# Binder design against a Vibrionaceae beta-glucanase

The target is a beta-glucanase from Vibrionaceae.

Target sequence: MSNLTHSLIACTAMMPLAFLPLKVNAMAFQDDLKSFDSTKWWVADGWENGFPFLNRWEGKAVSFGKRGMTIALTPDKKLNELGQRTFYSGELRSHDYYSYGCYEIEMRPIKAAGVVTSFFLFSGPYDKPEDGNGLHNEIDIEFLGSNTNMVQLNFWTDDDEYANTHETLVFLDFDASKEFHRYGIYWGENFLEWFIDGESILKVKNNPFDPLPNVEHSRLRIMANVWATDPEIANWAGLFNQEKRTTYKAKYRNFSFTPDSHCE

Starting minibinder: MKRRKVIEETEERTLIVDVDFNDEKRTFHVVIYERNDPSTRQIARLIFPADMPFFAPGGSPKLQSLMSPAFRERLAEFLRTFI

In silico complex, binder last:
Amino acid sequence: MSNLTHSLIACTAMMPLAFLPLKVNAMAFQDDLKSFDSTKWWVADGWENGFPFLNRWEGKAVSFGKRGMTIALTPDKKLNELGQRTFYSGELRSHDYYSYGCYEIEMRPIKAAGVVTSFFLFSGPYDKPEDGNGLHNEIDIEFLGSNTNMVQLNFWTDDDEYANTHETLVFLDFDASKEFHRYGIYWGENFLEWFIDGESILKVKNNPFDPLPNVEHSRLRIMANVWATDPEIANWAGLFNQEKRTTYKAKYRNFSFTPDSHCE
Amino acid sequence: MKRRKVIEETEERTLIVDVDFNDEKRTFHVVIYERNDPSTRQIARLIFPADMPFFAPGGSPKLQSLMSPAFRERLAEFLRTFI
């Protein structure tokens, strides 16, 4: 064994906690989203999820400017190879996986039937960080464009069956599409809690018979997207008008993550 | 104030609502359960201001299948007892 290997191991083990950047999951992270920081984020580009998503992902659907990030659900000008009218949209994804703490973002979602505007924490079978279990874990804020006076909150833990729903419909006394509001997710060992403009709107306690996402099982990627829904789920999202060839824009700004801290 | 009500009972299933009214915020928290003995499963949670007309647009197909006019009226009647 080389002297360098022993020195690096001993030096790493002796590093004070105050000098370690808390790797992927304990480092505070703020981004106004006025420019694309490719060291923190990447965008989905060149694939489609399939049913129930009608759109494919294109990196160009995600843009940044002085007012923040825009995700644009955009009609294609030409028919595809199958003669279909198609759409593309965007998905922002963090490179790193994050842990317990407070996740906040300002959003202005799309008001259009069948369009979903989301901010969420996610890990699935293709997201196997060094300490992940490869199961589906997710914590959601979703706006259904058929009713932007409402927000849907949800979570999934370790491949929850769909029969185990955690959906909460929160009805708002404002139209979320009209102006920015600040939305928060507190992910903790003992509870999940969601916030609008610093006010708690839902708290869900951890329960061993219906557990919350657990950082020891998987860390979560930070994500935001806009997508159009297949007519078969119109009873959930409303009917998306595929014949209206309009670009729909959702806005995001002022993201923050504060590790191991409650929101506010 | 927390109260529970069996809002529908048939041979096939029992629907139960738990209502928590936050008097300070003037909001209802409604949790809907379906009981098929011996199991009980949460279907959905609804959170809305007390002065908003009740309705449940959207939501999962399971939630929507519950939202008949009769169910909505029984729920609205129960909610009125809190205020």
């Amino acid at each position: 064994m080389s002297n360098l290997t022993h020195s690096l191991i001993a030096c790493t083990a002796m590093m004070p906690l105050a000098f370690l950047p808390l790797k992927v999951n304990a480092m505070a992270f703020q981004d106004d989203l006025k420019s694309f920081d490719s060291t923190k984020w990447w965008v989905a580009d060149g694939w489609e999820n399939g049913f129930p998503f009608l759109n494919r992902w294109e990196g160009k659907a995600v843009s940044f400017g002085k007012r923040g990030m825009t995700i644009a659900l955009t009609p294609d000008k030409k028919l595809n190879e199958l003669g279909q009218r198609t759409f593309y949209s965007g998905e922002l994804r963090s490179h790193d996986y994050y842990s317990y703490g407070c996740y906040e973002i300002e959003m202005r979602p799309i008001k259009a039937a069948g369009v979903v505007t989301s901010f969420f924490l996610f890990s699935g079978p293709y997201d196997k960080p060094e300490d992940g279990n490869g199961l589906h874990n997710e914590i959601d804020i979703e706006f259904l464009g058929s009713n932007t006076n409402m927000v849907q909150l949800n979570f999934w833990t370790d491949d929850d069956e769909y029969a185990n729903t955690h959906e909460t419909l929160v009805f708002l006394d404002f139209d979320a599409s009209k102006e920015f509001h600040r939305y928060g997710i507190y992910w903790g060992e003992n509870f999940l809690e969601w916030f609008i403009d610093g006010e708690s709107i839902l708290k869900v306690k951890n329960n061993p018979f219906d557990p919350l996402p657990n950082v020891e099982h998987s860390r979560l990627r930070i994500m935001a997207n806009v997508w159009a829904t297949d007519p078969e789920i119109a009873n959930w999202a409303g009917l998306f008008n595929q014949e209206k060839r309009t670009t729909y824009k959702a806005k995001y700004r002022n993201f923050s993550f504060t590790p191991d801290s409650h929101c506010e | 104030m927390k109260r529970r009500k069996v809002i529908e009972e048939t041979e096939e299933r029992t629907l139960i609502v738990d209502v928590d009214f936050n008097d300070e915020k003037r909001t209802f928290h409604v949790v809907i359960y379906e009981r098929n003995d011996p199991s009980t499963r949460q279907i959905a949670r609804l959170i809305f201001p007390a002065d908003m007309p009740f309705f449940a647009p959207g939501g999962s197909p399971k939630l929507q299948s519950l939202m008949s006019p009769a169910f909505r009226e029984r729920l609205a009647e129960f909610l009125r007892t809190f205020i």

All structures and binding outcomes here are computed predictions, not measurements.

## The binder's fourth strand and the following loop

For the variant with R to K at position 41, R to K at 45 and L to A at 46, the interface is predicted to be far weaker than the starting design's. Originally, binder R41 rests on target A163, R45 pairs its backbone with target E167 and L169, and L46 packs against L169. The variant has no reliable placement, and no single mutation can be blamed. The starting design remains the current lead.

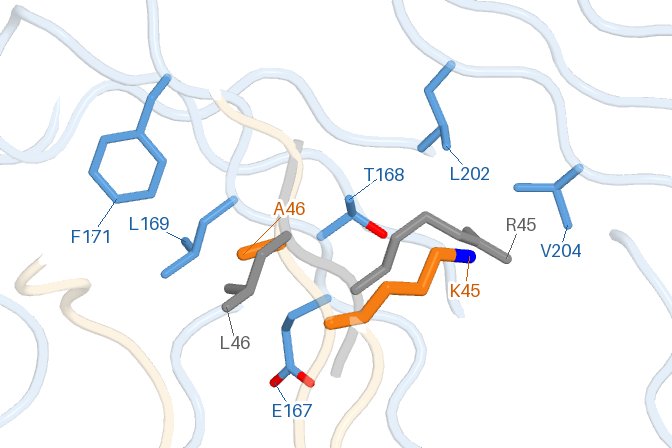
R to K at 45 and L to A at 46 near target E167, T168, L169 and F171, with old side chains gray, new ones orange and target residues blue. The close-ups each come from a single predicted structure, whose polar contacts are dashed; the discussion ignores those that don't recur across predictions.

When P to F at position 49, P to K at 57 and R to K at 72 are introduced, the modelled complex is tighter. Binder position 49, on the strand, trades target F171 for packing against D173. Loop position 57 also leaves F171 and just brushes target N147 and M150, while binder F55 loosens from F171. Position 72, in the second helix, has no lasting contact either way. Phenylalanine may suit the strand by offering more surface and a backbone NH, though its effect is not isolated. All three mutations enter the current lead.

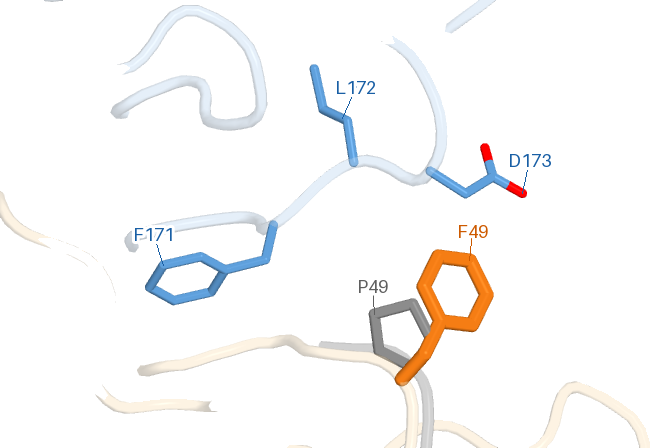
P to F at 49, beside target F171, L172 and D173.

Should G to M at position 58 be made, predicted recognition of the target will deteriorate sharply. This loop glycine lightly touches target L144, L169 and W236, whereas the methionine variant finds no dependable binding position. The loop probably needs glycine's small size or its unusual backbone freedom. G58 stays.

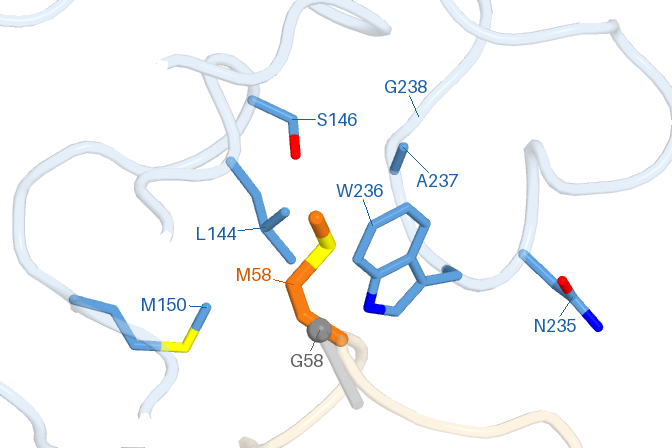
G to M at 58, with target L144, M150, N235 and W236.

The interaction made by the variant with R to K at position 45, F to M at 49 and S to T at 68 is predicted to lose much strength against the current lead. Binder K45 still meets target T168 and L169 but lacks arginine's packing on L202 and backbone bond to E167. M49 gives up target D173 and only skims F171, and position 68 stays out of steady contact. Binder Q42 also loses its backbone bonds with target N164 and T165. The strand pairing seems to fray, and the mutations are dropped.

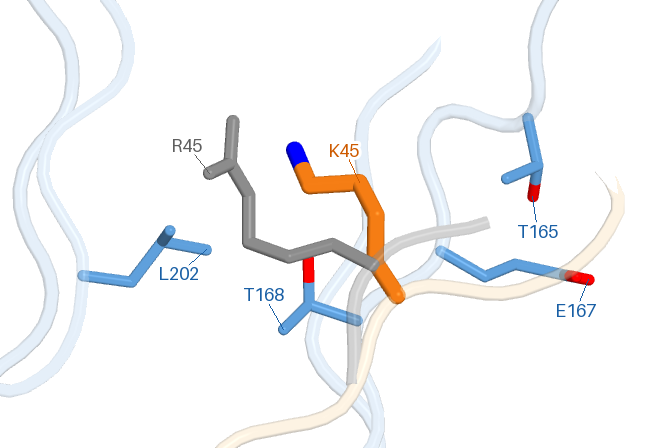
R to K at 45, with target T165, E167, T168 and L202.

With I to S at position 43, K to D at 57 and Q to D at 64, the binder is expected to hold the target far less firmly. In the current lead, the backbone of binder I43 bonds to target T165, K57 sits at the margin, and Q64 bonds to the backbone of target N235. No credible complex emerges for the variant. Serine favors strands less than isoleucine, and the aspartates add negative charge toward an acidic surface, so either change could contribute. None is kept.

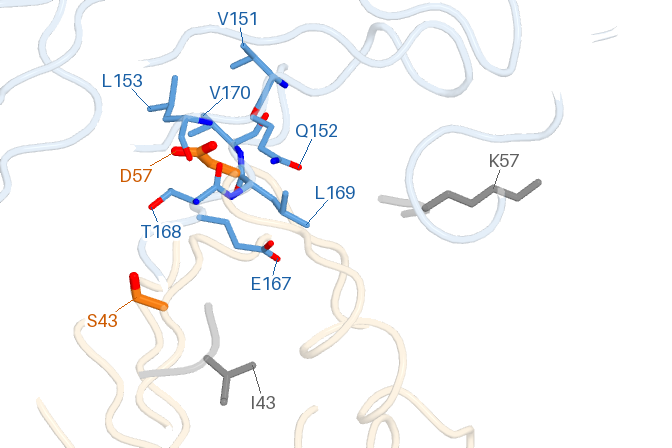
K to D at 57 and I to S at 43, overlaid on the current lead's pose near target Q152, E167, T168 and L169.

## The first helix

Here is the prediction for Q to R at position 64: binding is down. Glutamine's hydrogen bond to the backbone of target N235 disappears, and the arginine finds no stable partner. Binder P61 now packs against target N235 and W236, but binder Q42, I43 and R45 lose backbone bonds to target T165 and E167. The shorter, neutral amide appears to fit the helix here without disturbing the strand, and Q64 is retained.

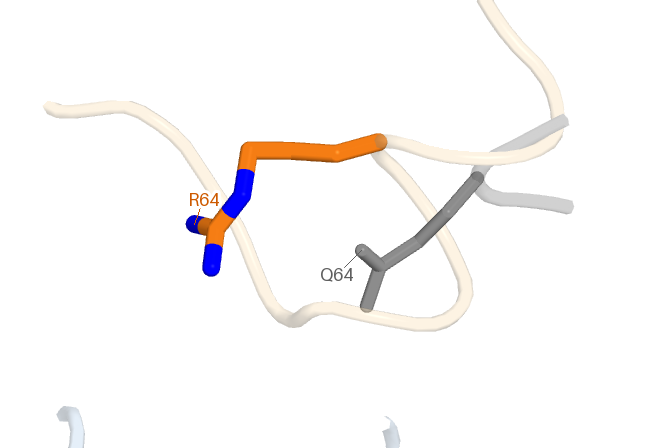
Q to R at 64, with the old binder overlaid on the new pose and no target residue near enough to draw.

## The strand pairing along target N164 to F171

For the variant with I to R at position 47, the computed interface is much weaker. Binder I47 packs against target T168, V170 and L202 while its backbone pairs with L169 and F171. With arginine, the binder cannot be placed with confidence. A branched hydrophobic side chain suits this largely nonpolar patch, where burying a long, charged one is probably costly. I47 stays.

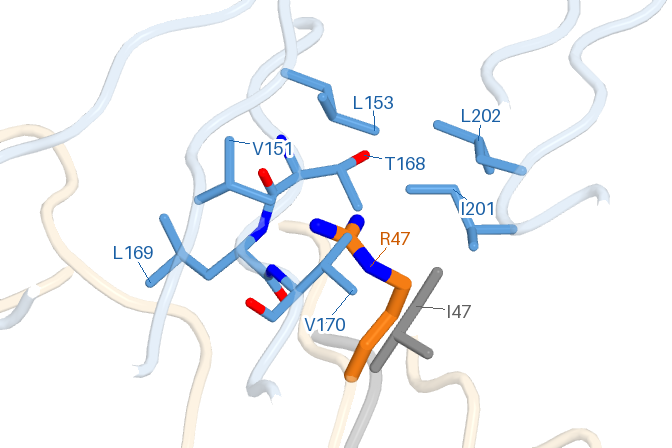
I to R at 47, overlaid on the current lead's pose among target T168, L169, V170 and L202.

When Q to N at position 42, A to V at 44 and L to N at 46 are introduced, the predicted complex is far weaker. In the current lead, binder Q42 hydrogen-bonds with target N164 and T165, A44 rests against E167, and L46 covers L169. The variant yields no trustworthy arrangement. Asparagine is a poor strand former and a poor partner for leucine, and valine may crowd position 44, but these effects cannot be separated. The lead is unchanged.

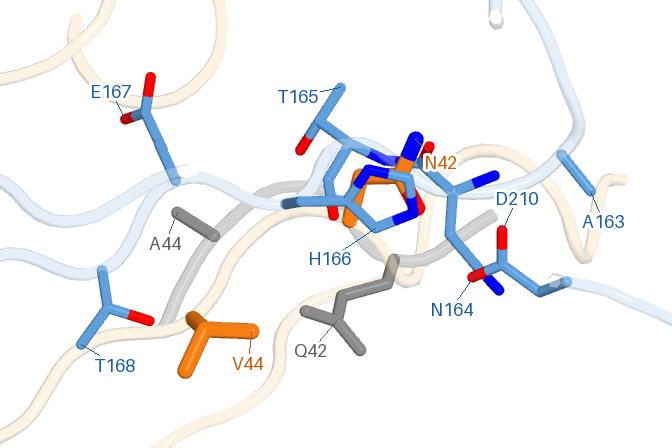
Q to N at 42 and A to V at 44, overlaid on the current lead's pose near target N164, T165 and E167.

Should T to V at position 40, L to Q at 46 and L to V at 63 be made, modelled recognition will fall steeply. Binder T40 only grazes target N164, while L46 and L63 converge on target L169 from the strand and the first helix. How the variant would sit is unresolved. Making one leucine polar and shortening the other plausibly breaks up this hydrophobic cluster. The variant is set aside.

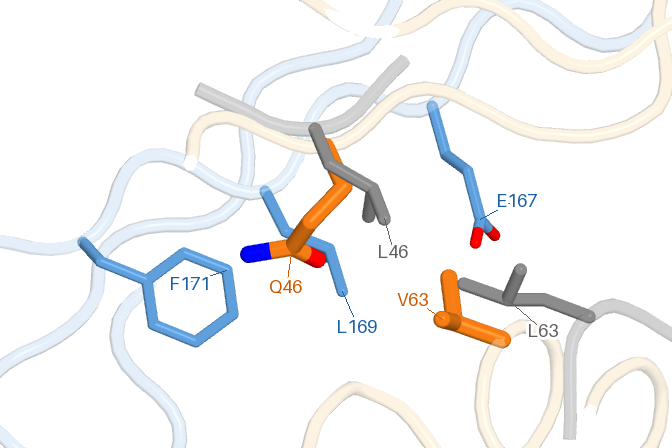
L to Q at 46 and L to V at 63, overlaid on the current lead's pose beside target E167, L169 and F171.

## Around target F171 and D173

The interaction made by the variant with F to W at position 49 loses predicted strength against the current lead. Both rings pack against target D173, so the contacts do not account for the difference. The bulkier indole may simply fit less well, and F49 is kept.

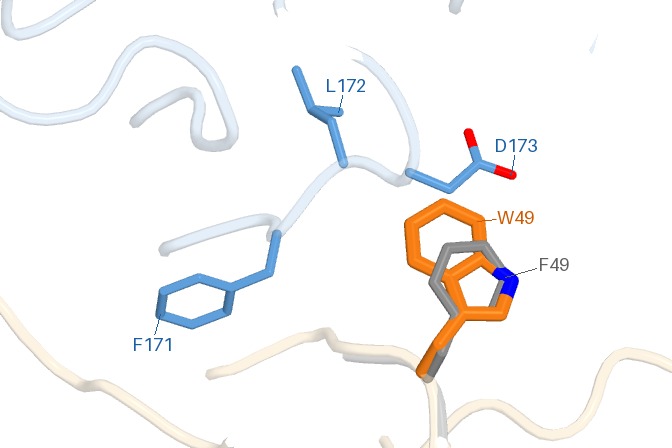
F to W at 49, with target F171, L172 and D173.

With M to K at position 52, the binder is predicted to hold the target more firmly. This loop residue switches from packing on target F171 to packing on D173. A positive side chain beside an aspartate is likely favorable, although no salt bridge is modelled. K52 joins the current lead.

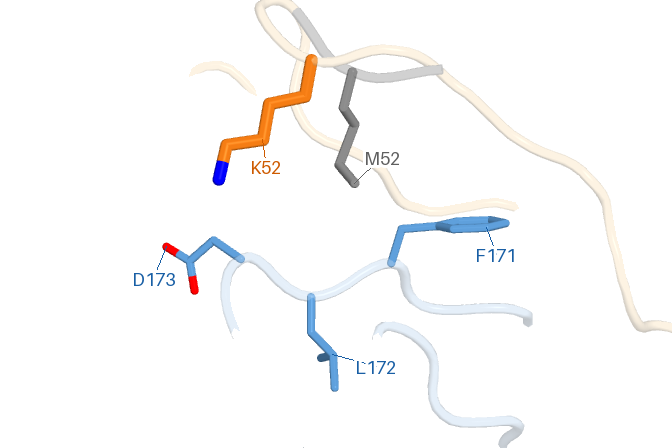
M to K at 52, near target F171, L172 and D173.

Here is the computed call for F to V at position 48: binding is down by a wide margin. Binder F48 lies against target F171, and the valine variant has no convincing fit to the target. Valine favors strands, so the likelier cause is the loss of the large ring that meets F171. F48 remains.

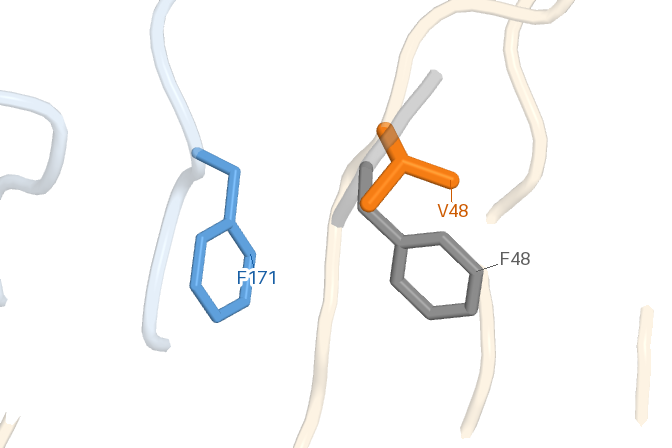
F to V at 48, beside target F171.

For the variant with F to N at position 55, the interface is predicted to be stronger. Old and new side chains alike make only glancing contact with target F171, but the backbone of binder G58 gains hydrogen bonds to target Q152 and W236. Replacing a little-used ring with a small polar residue may let the loop settle into a better shape. N55 is carried into the current lead.

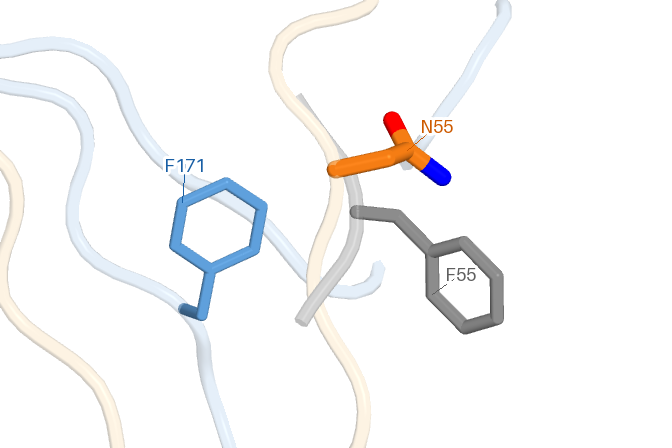
F to N at 55, next to target F171.

## The turn into the first helix

When K to D at position 62 is introduced, the modelled complex is much weaker. Neither side chain touches the target consistently, yet binder G58 loses its bonds to target Q152 and W236, and binder Q64 loses its bond to target N235. The charge reversal may act indirectly, by shifting the loop and helix or by repelling the acidic target surface. K62 stays.

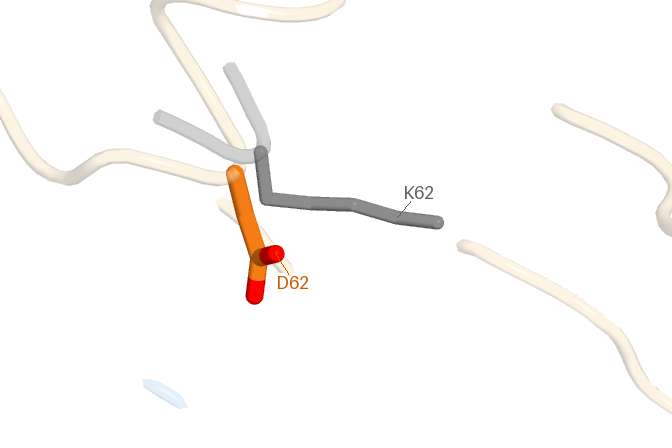
K to D at 62, with no target residue within drawing range.

Should L to M at position 46, G to S at 59 and A to L at 76 be made, recognition is expected to deteriorate greatly. Binder M46 only skims target L169, where leucine packs against it. S59 trades glycine's light contacts with target Q152 and E167 for one with M150, and position 76 has no regular contact before or after. Binder Q42, I43 and R45 also lose backbone bonds to target T165 and E167. The responsible mutation is not isolated, and none is adopted.

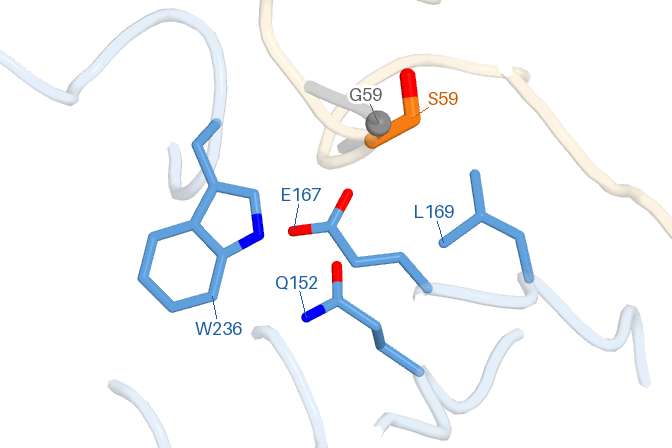
G to S at 59, among target Q152, E167, L169 and W236.

## The overall interface

The best design carries P to F at position 49, M to K at 52, F to N at 55, P to K at 57 and R to K at 72. It is predicted to bind far better than the starting design, with a confidently modelled interface.

Best design: MKRRKVIEETEERTLIVDVDFNDEKRTFHVVIYERNDPSTRQIARLIFFADKPFNAKGGSPKLQSLMSPAFKERLAEFLRTFI

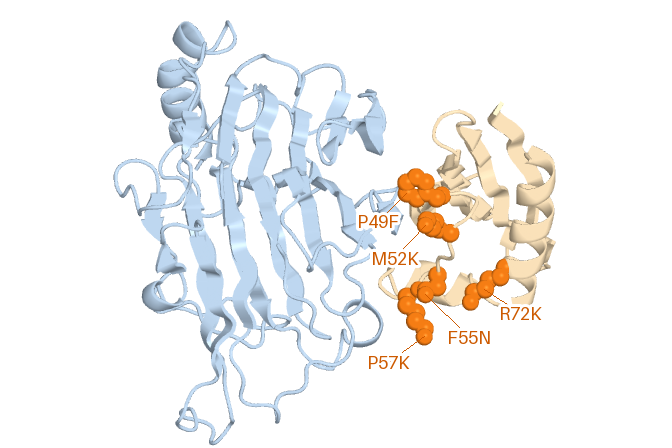
The whole final complex, with the target pale blue, the binder pale orange and side chains that differ from the start as orange spheres.

The predictions favor a binder strand that pairs with the target backbone from N164 to F171, supported by nonpolar packing. The clearest needs are a branched hydrophobe at binder 47 for target V170 and L202, and an aromatic ring at 48 for F171. Leucines at 46 and 63 cover target L169, and R45 reaches L202, although these were changed only in combinations. Binder K25 keeps its salt bridge to target E199 but was never varied.

Beside target D173, the predictions prefer phenylalanine to tryptophan at binder 49, and lysine to methionine at 52. The loop does best with a small polar asparagine at 55 and glycine at 58, whose backbone bonds to target Q152 and W236. The first helix favors lysine at 62 and glutamine at 64, the latter bonding to target N235.

The models argue against burying charge at binder 47, shrinking 48, enlarging 58, placing an acid at 62 or substituting arginine at 64. Changes away from the strand also deserve care, since they can loosen its pairing with the target.